Q: The target is an EfeO-type cupredoxin-like domain-containing protein from Burkholderiaceae: MSRLSPVRRFAQAGACGICALALMAFAGRAAAGDHVVTIAQMRFSPPTVKVHRGERIVWVNQDLVAHTVSAQAKTFDSGSIAPGASWRYVANTPGSYSYQCLFHPAMRGTLIVEPKP

The starting antibody Fv is: VH: QVQLVESGGGVVRPGRSLRLSCAASGFTLGDHGMNWVRQAPGKGLEWVAYISLFSIVTYYRDSVKGRFTISRDDSKNTLYLQMNSLRTEDTAVYYCARNMDPGQGSPLPGIGMDVWGLGTTVTVSS VL: DIVMTQSPLSLSVTPGEPASISCRSSQSLVDGAGYDYLDWYLQKPGHSPQLLIYLGSNRLSGVPDRFSGSGSGTEYTLKISRVEAEDVGVYYCMQHSISSRTFGQGTKLEIK

The two are predicted to dock like this:
């Protein structure tokens, strides 16, 4: 069935040709069950990430300087995440966790861990 | 057992293209940053390119930027290097190498190329 | 780019004797948390490179304890307390503190 190609289906969402490339990138992130936080321009994106208990979060550092992902309650700490490097965390305890980069304290994020559905 | 195996090397004329593949087994490629490193005959190691998890970040040595493209297909557990506009100075053995995974939640940075492939030879000559 | 300079470029060592290899960087390799982004690799004759030391001083699991790394900032040293025949090969330092990663020139270690 040649109509199953994403190219043929974009007629309904014709502005989504570029979005299809972005969806491929997001699908890669979602396919592993990972929640991805990008560190770029001295910010965590998204600034708030919500996960269920047992799910994995991966921070990827796109900046050209090192950063950390350090919970203010000290429940997790990545250490240094070098340029281009990543840090993985499995969130097992429900709660809301403010975190920051220890090198750049104005860089803040929030991790919300919900019970399993 | 953890293994990386490169393929796709060969002998080509300057200006041509080659695509290298690196097949990973015994581990999940998607959990690691990945590199290509080359070694010209009788010479030292030279880093070529890096790709992050989710392909969000790529880095290249200046001499290959614009000509080479590193990519990954984590569903196939395979790393690639597309090499266009090849030059004689690109002649080398090409290794793929994985960055360490320090483990979930580890406070140590996950760096260092802890697994290397056997290499594939690229020869660019007229 | 960060230039990595190794010294010496060649070493000839009697078995059981110590060896020392230095690596100097043109810029500091230390981040704000004190991590040194410097690795040491060994390439044995006819083999792929293998990691020995990461982050300046951390020995990879399975690497003999006669290998040690030290130094910080711009100067790093790899020491082998008692050289064995299996230690023959070329030793490289490598930095990855910035996007453009670079190796030193290599130090060839031979047995006398």

A: Every structure and binding outcome here is computed by a model, not measured.

Q: Numbering each chain sequentially, with target residues unprefixed, what does H:p.Val57Tyr + H:p.Gln104Met + H:p.Gly105Val + L:p.Arg101Leu do?

A: Initially, H:Val57 rests against Gln62 and Gly84, H:Gln104 meets Val90, H:Gly105 shares a backbone hydrogen bond with Arg88, and L:Arg101 grazes Pro83. Predicted binding is greatly reduced. No reliable pose emerges, leaving the cause unclear.

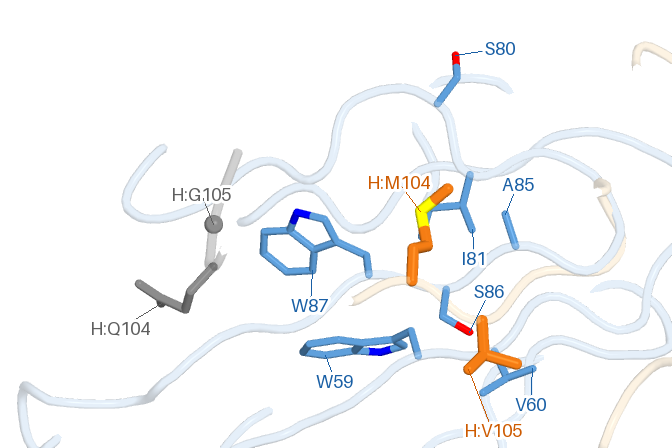
H:p.Gln104Met + H:p.Gly105Val is overlaid on the earlier pose near Ser86 and Trp87, with old side chains gray, new ones orange and target residues blue. The close-ups each come from a single predicted structure, whose polar contacts are dashed; the text goes by what most predictions agree on, which may be fewer bonds.

Q: What about H:p.Val57Thr + H:p.Ile111Leu?

A: H:Val57 contacts Gln62 and Gly84, while H:Ile111 has no steady partner. The variant ranks far lower. H:Thr57 only skims the target and H:Leu111 stays unengaged, although H:Ile56's backbone gains a hydrogen bond to Gln62. Looser packing by the more polar threonine may contribute.

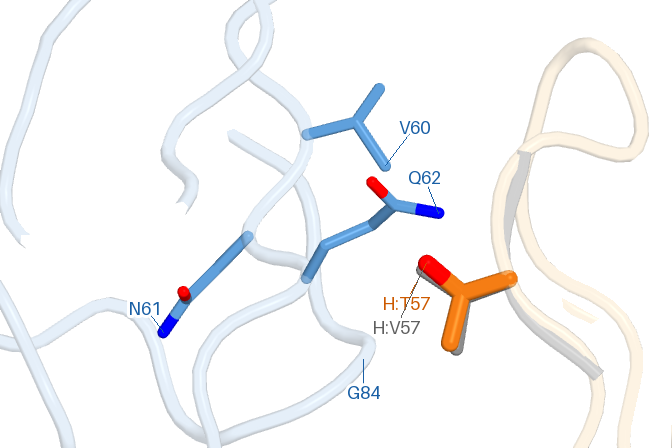
H:p.Val57Thr appears beside Gln62 and Gly84, with the old binder overlaid on the new pose.

Q: And H:p.Gly105Asn + H:p.Leu108His?

A: H:Gly105 bonds to Arg88's backbone, and H:Leu108 brushes Ser78. Predicted binding is improved, making this the working design. H:Asn105 keeps that bond, lies against Tyr89 and hydrogen-bonds to Val90's backbone. H:His108 still only brushes Ser78, while H:Pro102 gains contact with Arg88. A longer hold on this strand plausibly helps, though neither change is isolated.

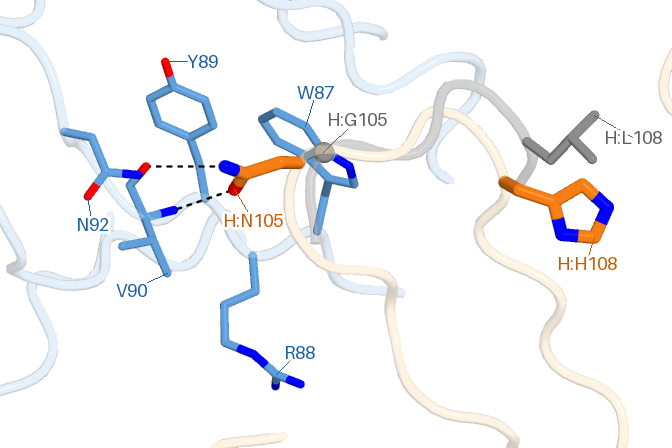
H:p.Gly105Asn + H:p.Leu108His is shown with Arg88, Tyr89 and Val90.

Q: How does H:p.Asp31Tyr + H:p.Ile56Ser + H:p.Ser106Lys + H:p.Pro107His fare?

A: H:Asp31 forms salt bridges with Arg56 and Arg88, H:Ile56 covers Val60 and Gln62, H:Ser106's backbone bonds to Trp87, and H:Pro107 skims Asp77 through Gly79. This is a much poorer predicted binder, with no dependable pose. Tyrosine cannot form those salt bridges, which is one possible cost.

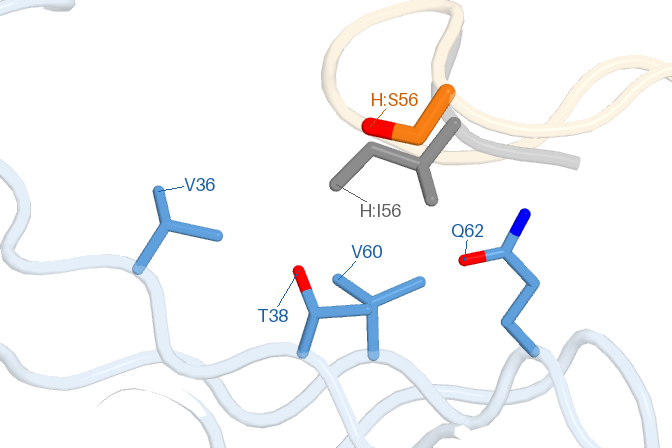
H:p.Ile56Ser is superimposed on the earlier pose near Val60 and Gln62.

Q: What happens with H:p.Phe54Gly + H:p.Ile56Val + H:p.Ser106Gly + L:p.Tyr37His?

A: H:Phe54 lies across Asp34, Val36, Val58 and Val60. H:Ile56 meets Val60 and Gln62, H:Ser106 bonds to Trp87, and L:Tyr37 touches Ala82. The set is predicted to destabilize the complex severely. H:Gly54 has no lasting contact, while the other three keep their partners. Losing the ring over the valine patch probably outweighs H:His108's new contacts with Ser86 and Trp87.

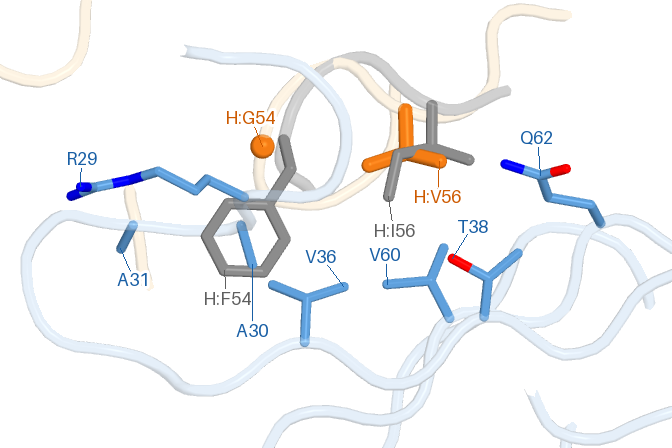
H:p.Ile56Val + H:p.Phe54Gly is drawn with Val36, Val60 and Gln62.

Q: And H:p.Ser52Asp + H:p.Ile56Asp + H:p.Ser106Gly + L:p.Ser99Tyr?

A: H:Ser52 grazes Val60 and Gly84, H:Ile56 sits against Val60 and Gln62, H:Ser106 bonds to Trp87, and L:Ser99 brushes Leu64. The variant ranks far lower and cannot be placed reliably. Two carboxylates beside nonpolar Val60 may be costly to strip of water.

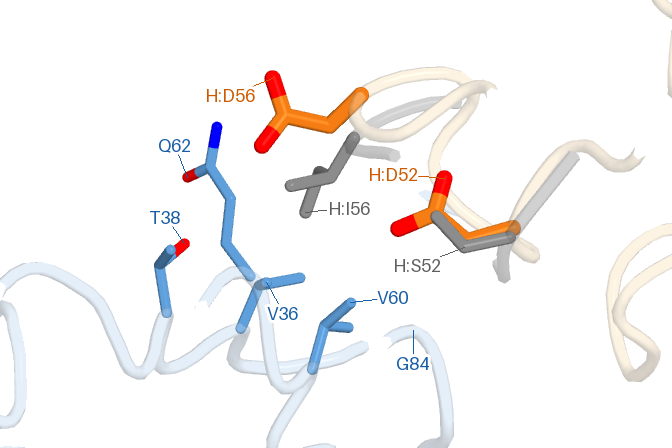
H:p.Ile56Asp + H:p.Ser52Asp is overlaid on the earlier pose near Val60 and Gly84.

Q: What comes of H:p.Asp31Lys + H:p.Ser52Leu + H:p.Pro102Tyr + H:p.Gln104Leu?

A: H:Asp31 pairs with Arg56 and Arg88, H:Ser52 skims Val60 and Gly84, H:Pro102 meets Ser86 and Arg88, and H:Gln104 touches Val90. Predicted binding is sharply reduced. The pose is uncertain, but lysine facing two arginines would likely turn attraction into repulsion.

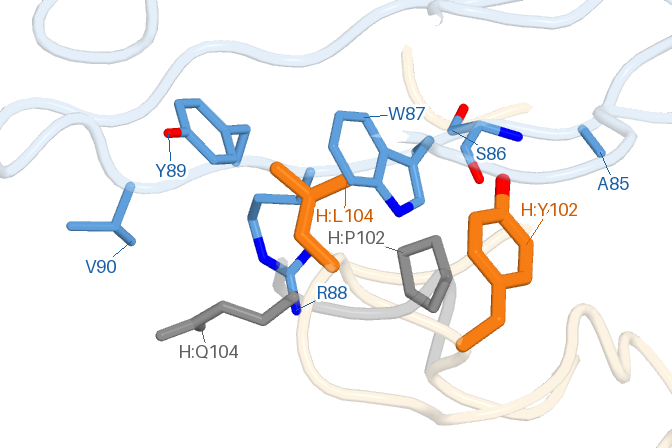
H:p.Pro102Tyr + H:p.Gln104Leu is placed on the earlier pose beside Ser86, Arg88 and Val90.

Q: How about H:p.Phe54Tyr + H:p.Val57Trp + H:p.Gly103Tyr + L:p.Ser97Gly?

A: H:Phe54 covers the valine patch, and H:Val57 contacts Gln62 and Gly84. H:Gly103 lightly touches Arg88, as L:Ser97 does Pro83. A far poorer predicted binder results. Three enlarged side chains might crowd the interface, but there is no trustworthy pose to confirm it.

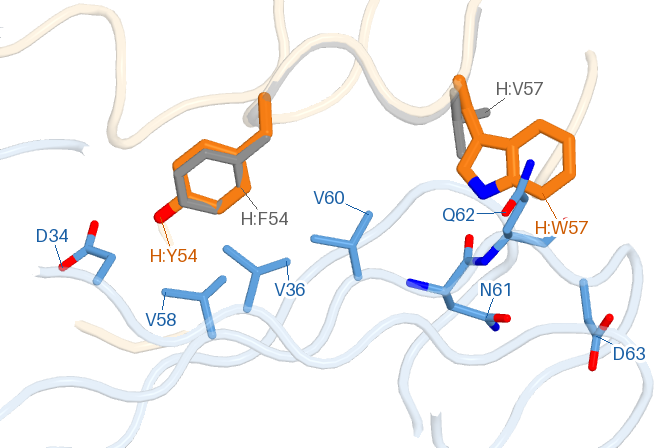
H:p.Phe54Tyr + H:p.Val57Trp is superimposed on the earlier pose near Val36, Val58 and Gln62.

Q: What does H:p.Gln104Asp + L:p.Ser99Ala do?

A: H:Gln104 rests on Val90, and L:Ser99 grazes Leu64. Predicted binding is essentially unchanged, so the working design stays. H:Asp104 keeps Val90 and adds a salt bridge to Arg88, but H:Asp31 and H:Pro102 lose their packing against that arginine, and L:Ala99 has no steady partner. Gains and losses may cancel.

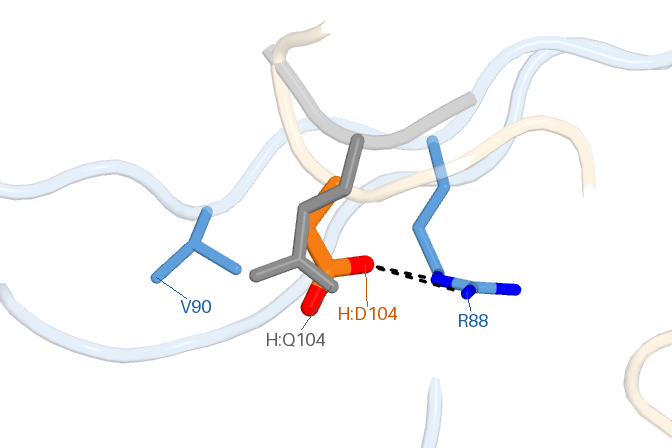
H:p.Gln104Asp is shown with Arg88 and Val90.

Q: And H:p.Asn105Ile + H:p.Ile111Leu?

A: H:Asn105 engages Arg88, Tyr89 and Val90, while H:Ile111 just reaches Ala82 and Ala85. The pair is predicted to destabilize the complex strongly. The pose shifts and H:Leu111 settles against Ala85, but H:Ile105 disengages and H:Ser106 loses its bond to Trp87. A branched, nonpolar side chain may disrupt the loop's pairing with the strand, which would also fit H:Val105 in the first round.

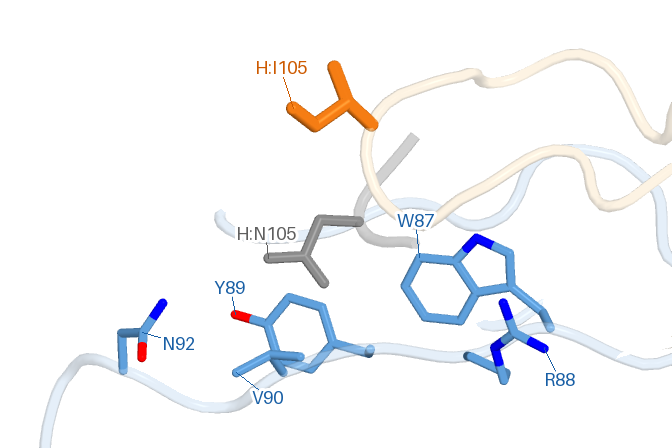
H:p.Asn105Ile appears with Arg88, Tyr89 and Val90.

Q: What about H:p.Leu53Ser + H:p.Tyr59Arg?

A: H:Leu53 contacts Ser86, and H:Tyr59 lies over Pro83 and Gly84, hydrogen-bonding to the latter's backbone. This ranks far lower. In a shifted pose, H:Ser53 merely grazes Gly84, H:Arg59 bonds to Gln62's backbone, and H:Phe54 leaves Val60. The new bond apparently cannot replace the lost packing.

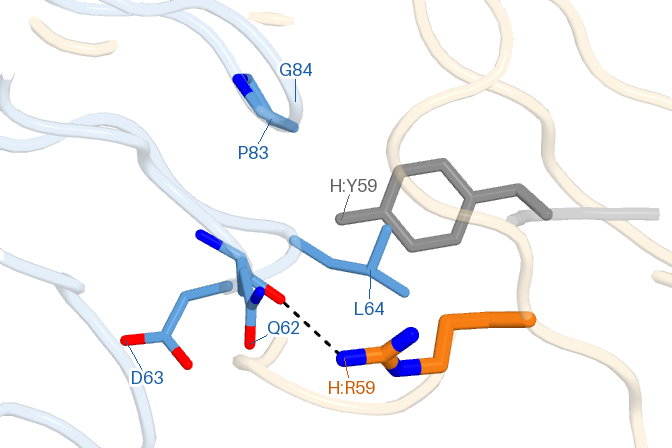
H:p.Tyr59Arg is drawn with Gln62, Pro83 and Gly84.

Q: How does H:p.Tyr50Arg + H:p.Phe54Gln + L:p.Asp31Gly + L:p.Ala33Ser fare?

A: H:Tyr50 hydrogen-bonds to Gly84's backbone, H:Phe54 covers the valines, L:Asp31 bonds to Ser80, and L:Ala33 touches Phe103. Predicted binding is greatly reduced, with no convincing pose. Disturbing hydrogen bonds and nonpolar contacts on both chains may be responsible.

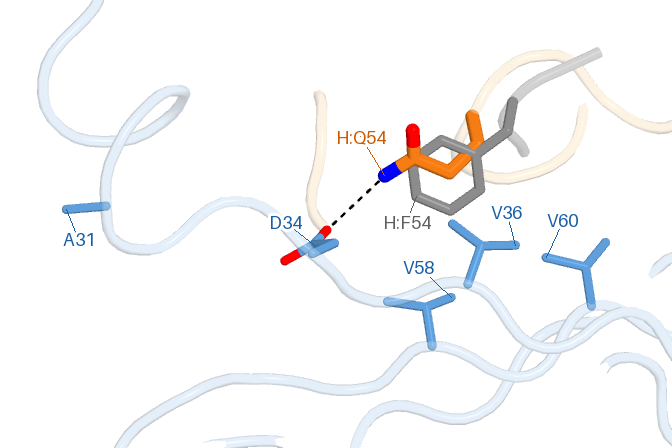
H:p.Phe54Gln is shown with Val36, Val58 and Val60.

Q: And H:p.Ile111Leu + L:p.Ala33Leu + L:p.Tyr35Val + L:p.Tyr37Phe?

A: H:Ile111 skims Ala82 and Ala85. L:Ala33 meets Phe103, L:Tyr35 meets Ser80, and L:Tyr37 meets Ala82. The variant ranks higher and becomes the working design. H:Leu111 rests on Ala85, L:Leu33 spans Gly79 and Phe103, L:Val35 keeps Ser80, and L:Phe37 covers Ala66, Ser80 and Ala82. Nearby, H:His108 gains Gly79 and a bond to Ser80's backbone, and H:Pro109 reaches Ile81.

Nonpolar side chains seem to fit these mostly small target residues closely, though no single change can take the credit. H:Leu111 is tolerated here, hinting that its partner changes caused the earlier losses.

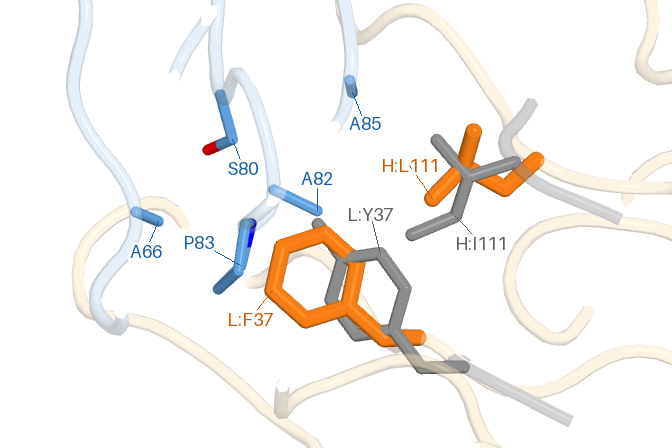
L:p.Tyr37Phe + H:p.Ile111Leu appears with Ala66, Ser80, Ala82 and Ala85.

Q: What happens with H:p.Gly103Met + H:p.His108Tyr?

A: H:Gly103 brushes Trp87 and Arg88, while H:His108 lies against Gly79 and bonds to the backbones of Ser78 and Ser80. This is a much poorer predicted binder. H:Met103 gains nothing, H:Tyr108 only grazes Ser78, and H:Pro109 loses Ile81 and Ser86. The larger tyrosine probably cannot reproduce histidine's hydrogen-bonding geometry.

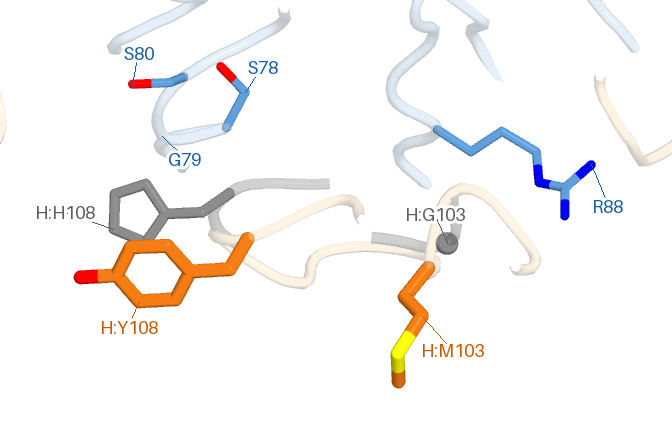
H:p.His108Tyr + H:p.Gly103Met is drawn with Ser78, Gly79, Ser80 and Arg88.

Q: How about H:p.Ser55Arg + H:p.Pro109Gln + L:p.Gly32Ala + L:p.Ser99Leu?

A: H:Pro109 nestles against Ile81, Ser86 and Trp87. H:Ser55, L:Gly32 and L:Ser99 lightly touch Arg3, Phe103 and Leu64, respectively. Predicted binding is reduced. L:Ala32 packs against Phe103 and L:Leu99 against Leu64 and Pro83, but H:Arg55 finds no steady partner, H:Gln109 makes only glancing contact, and H:Tyr59 loses Pro83 and Gly84. The heavy-chain losses likely outweigh the light-chain gains.

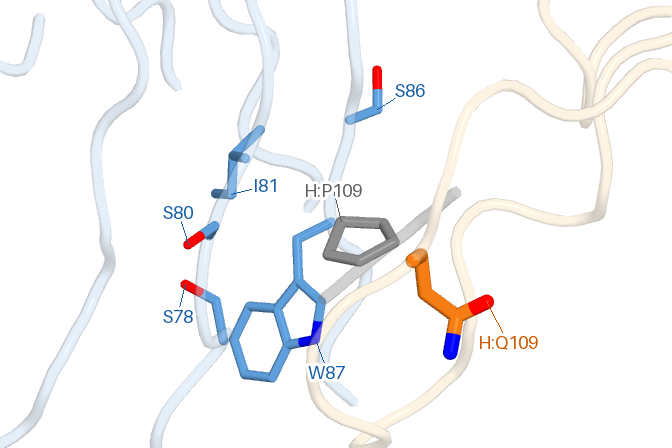
H:p.Pro109Gln is shown with Ile81, Ser86 and Trp87.

Q: And H:p.Ser52Arg + L:p.Asp31Thr?

A: H:Ser52 grazes Val60 and Gly84, while L:Asp31 bonds to Ser80 and touches Phe103. The pair ranks far lower and has no reliable pose. Arginine may need too much room, or threonine may miss the Ser80 bond.

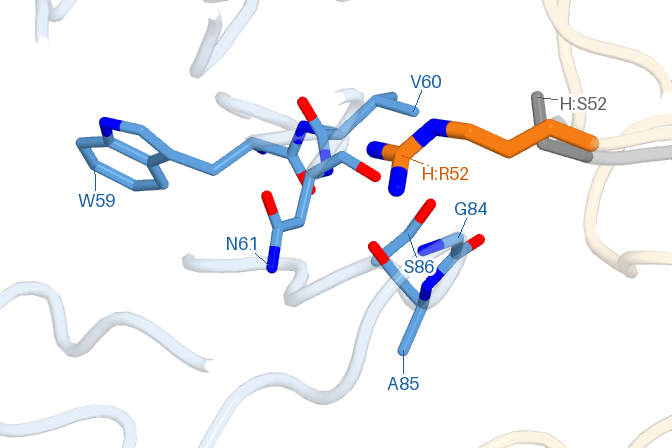
H:p.Ser52Arg is overlaid on the earlier pose near Val60 and Gly84.

Q: Which design ranks highest overall?

A: The one carrying H:p.Gly105Asn + H:p.Leu108His + H:p.Ile111Leu + L:p.Ala33Leu + L:p.Tyr35Val + L:p.Tyr37Phe. It is a far better predicted binder than the start, with a confidently modelled interface. Its sequence is: VH: QVQLVESGGGVVRPGRSLRLSCAASGFTLGDHGMNWVRQAPGKGLEWVAYISLFSIVTYYRDSVKGRFTISRDDSKNTLYLQMNSLRTEDTAVYYCARNMDPGQNSPHPGLGMDVWGLGTTVTVSS VL: DIVMTQSPLSLSVTPGEPASISCRSSQSLVDGLGVDFLDWYLQKPGHSPQLLIYLGSNRLSGVPDRFSGSGSGTEYTLKISRVEAEDVGVYYCMQHSISSRTFGQGTKLEIK

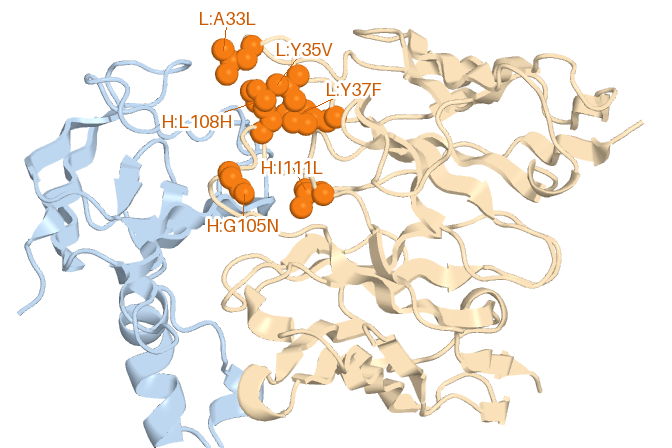
The whole complex shows the target in pale blue, the binder in pale orange and the changed side chains as orange spheres.

Q: What does this target want from a binder?

A: The predictions favor acidic H:Asp31 facing Arg56 and Arg88, with H:Asp101 also pairing with Arg88. They favor nonpolar H:Phe54, H:Ile56 and H:Val57 around the valine patch and Gln62, and H:Tyr50 and H:Tyr59 bonding to Gly84's backbone.

Along Arg88 to Val90, they favor a loop that offers hydrogen bonds. H:Gln104 holds the contacts there in the final model that H:Asn105 holds earlier, so the exact alignment is uncertain. Around Ser80, they favor hydrogen bonds from H:His108 and L:Asp31, surrounded by nonpolar H:Pro109, H:Leu111, L:Leu33, L:Val35 and L:Phe37.

Because the changes come in groups, the cautions are inferences. The predictions argue against enlarging H:Ser52, removing H:Asp31's charge or the rings of H:Phe54 and H:Tyr59, putting branched nonpolar residues in place of H:Asn105, and adding contacts at the expense of existing packing and backbone bonds.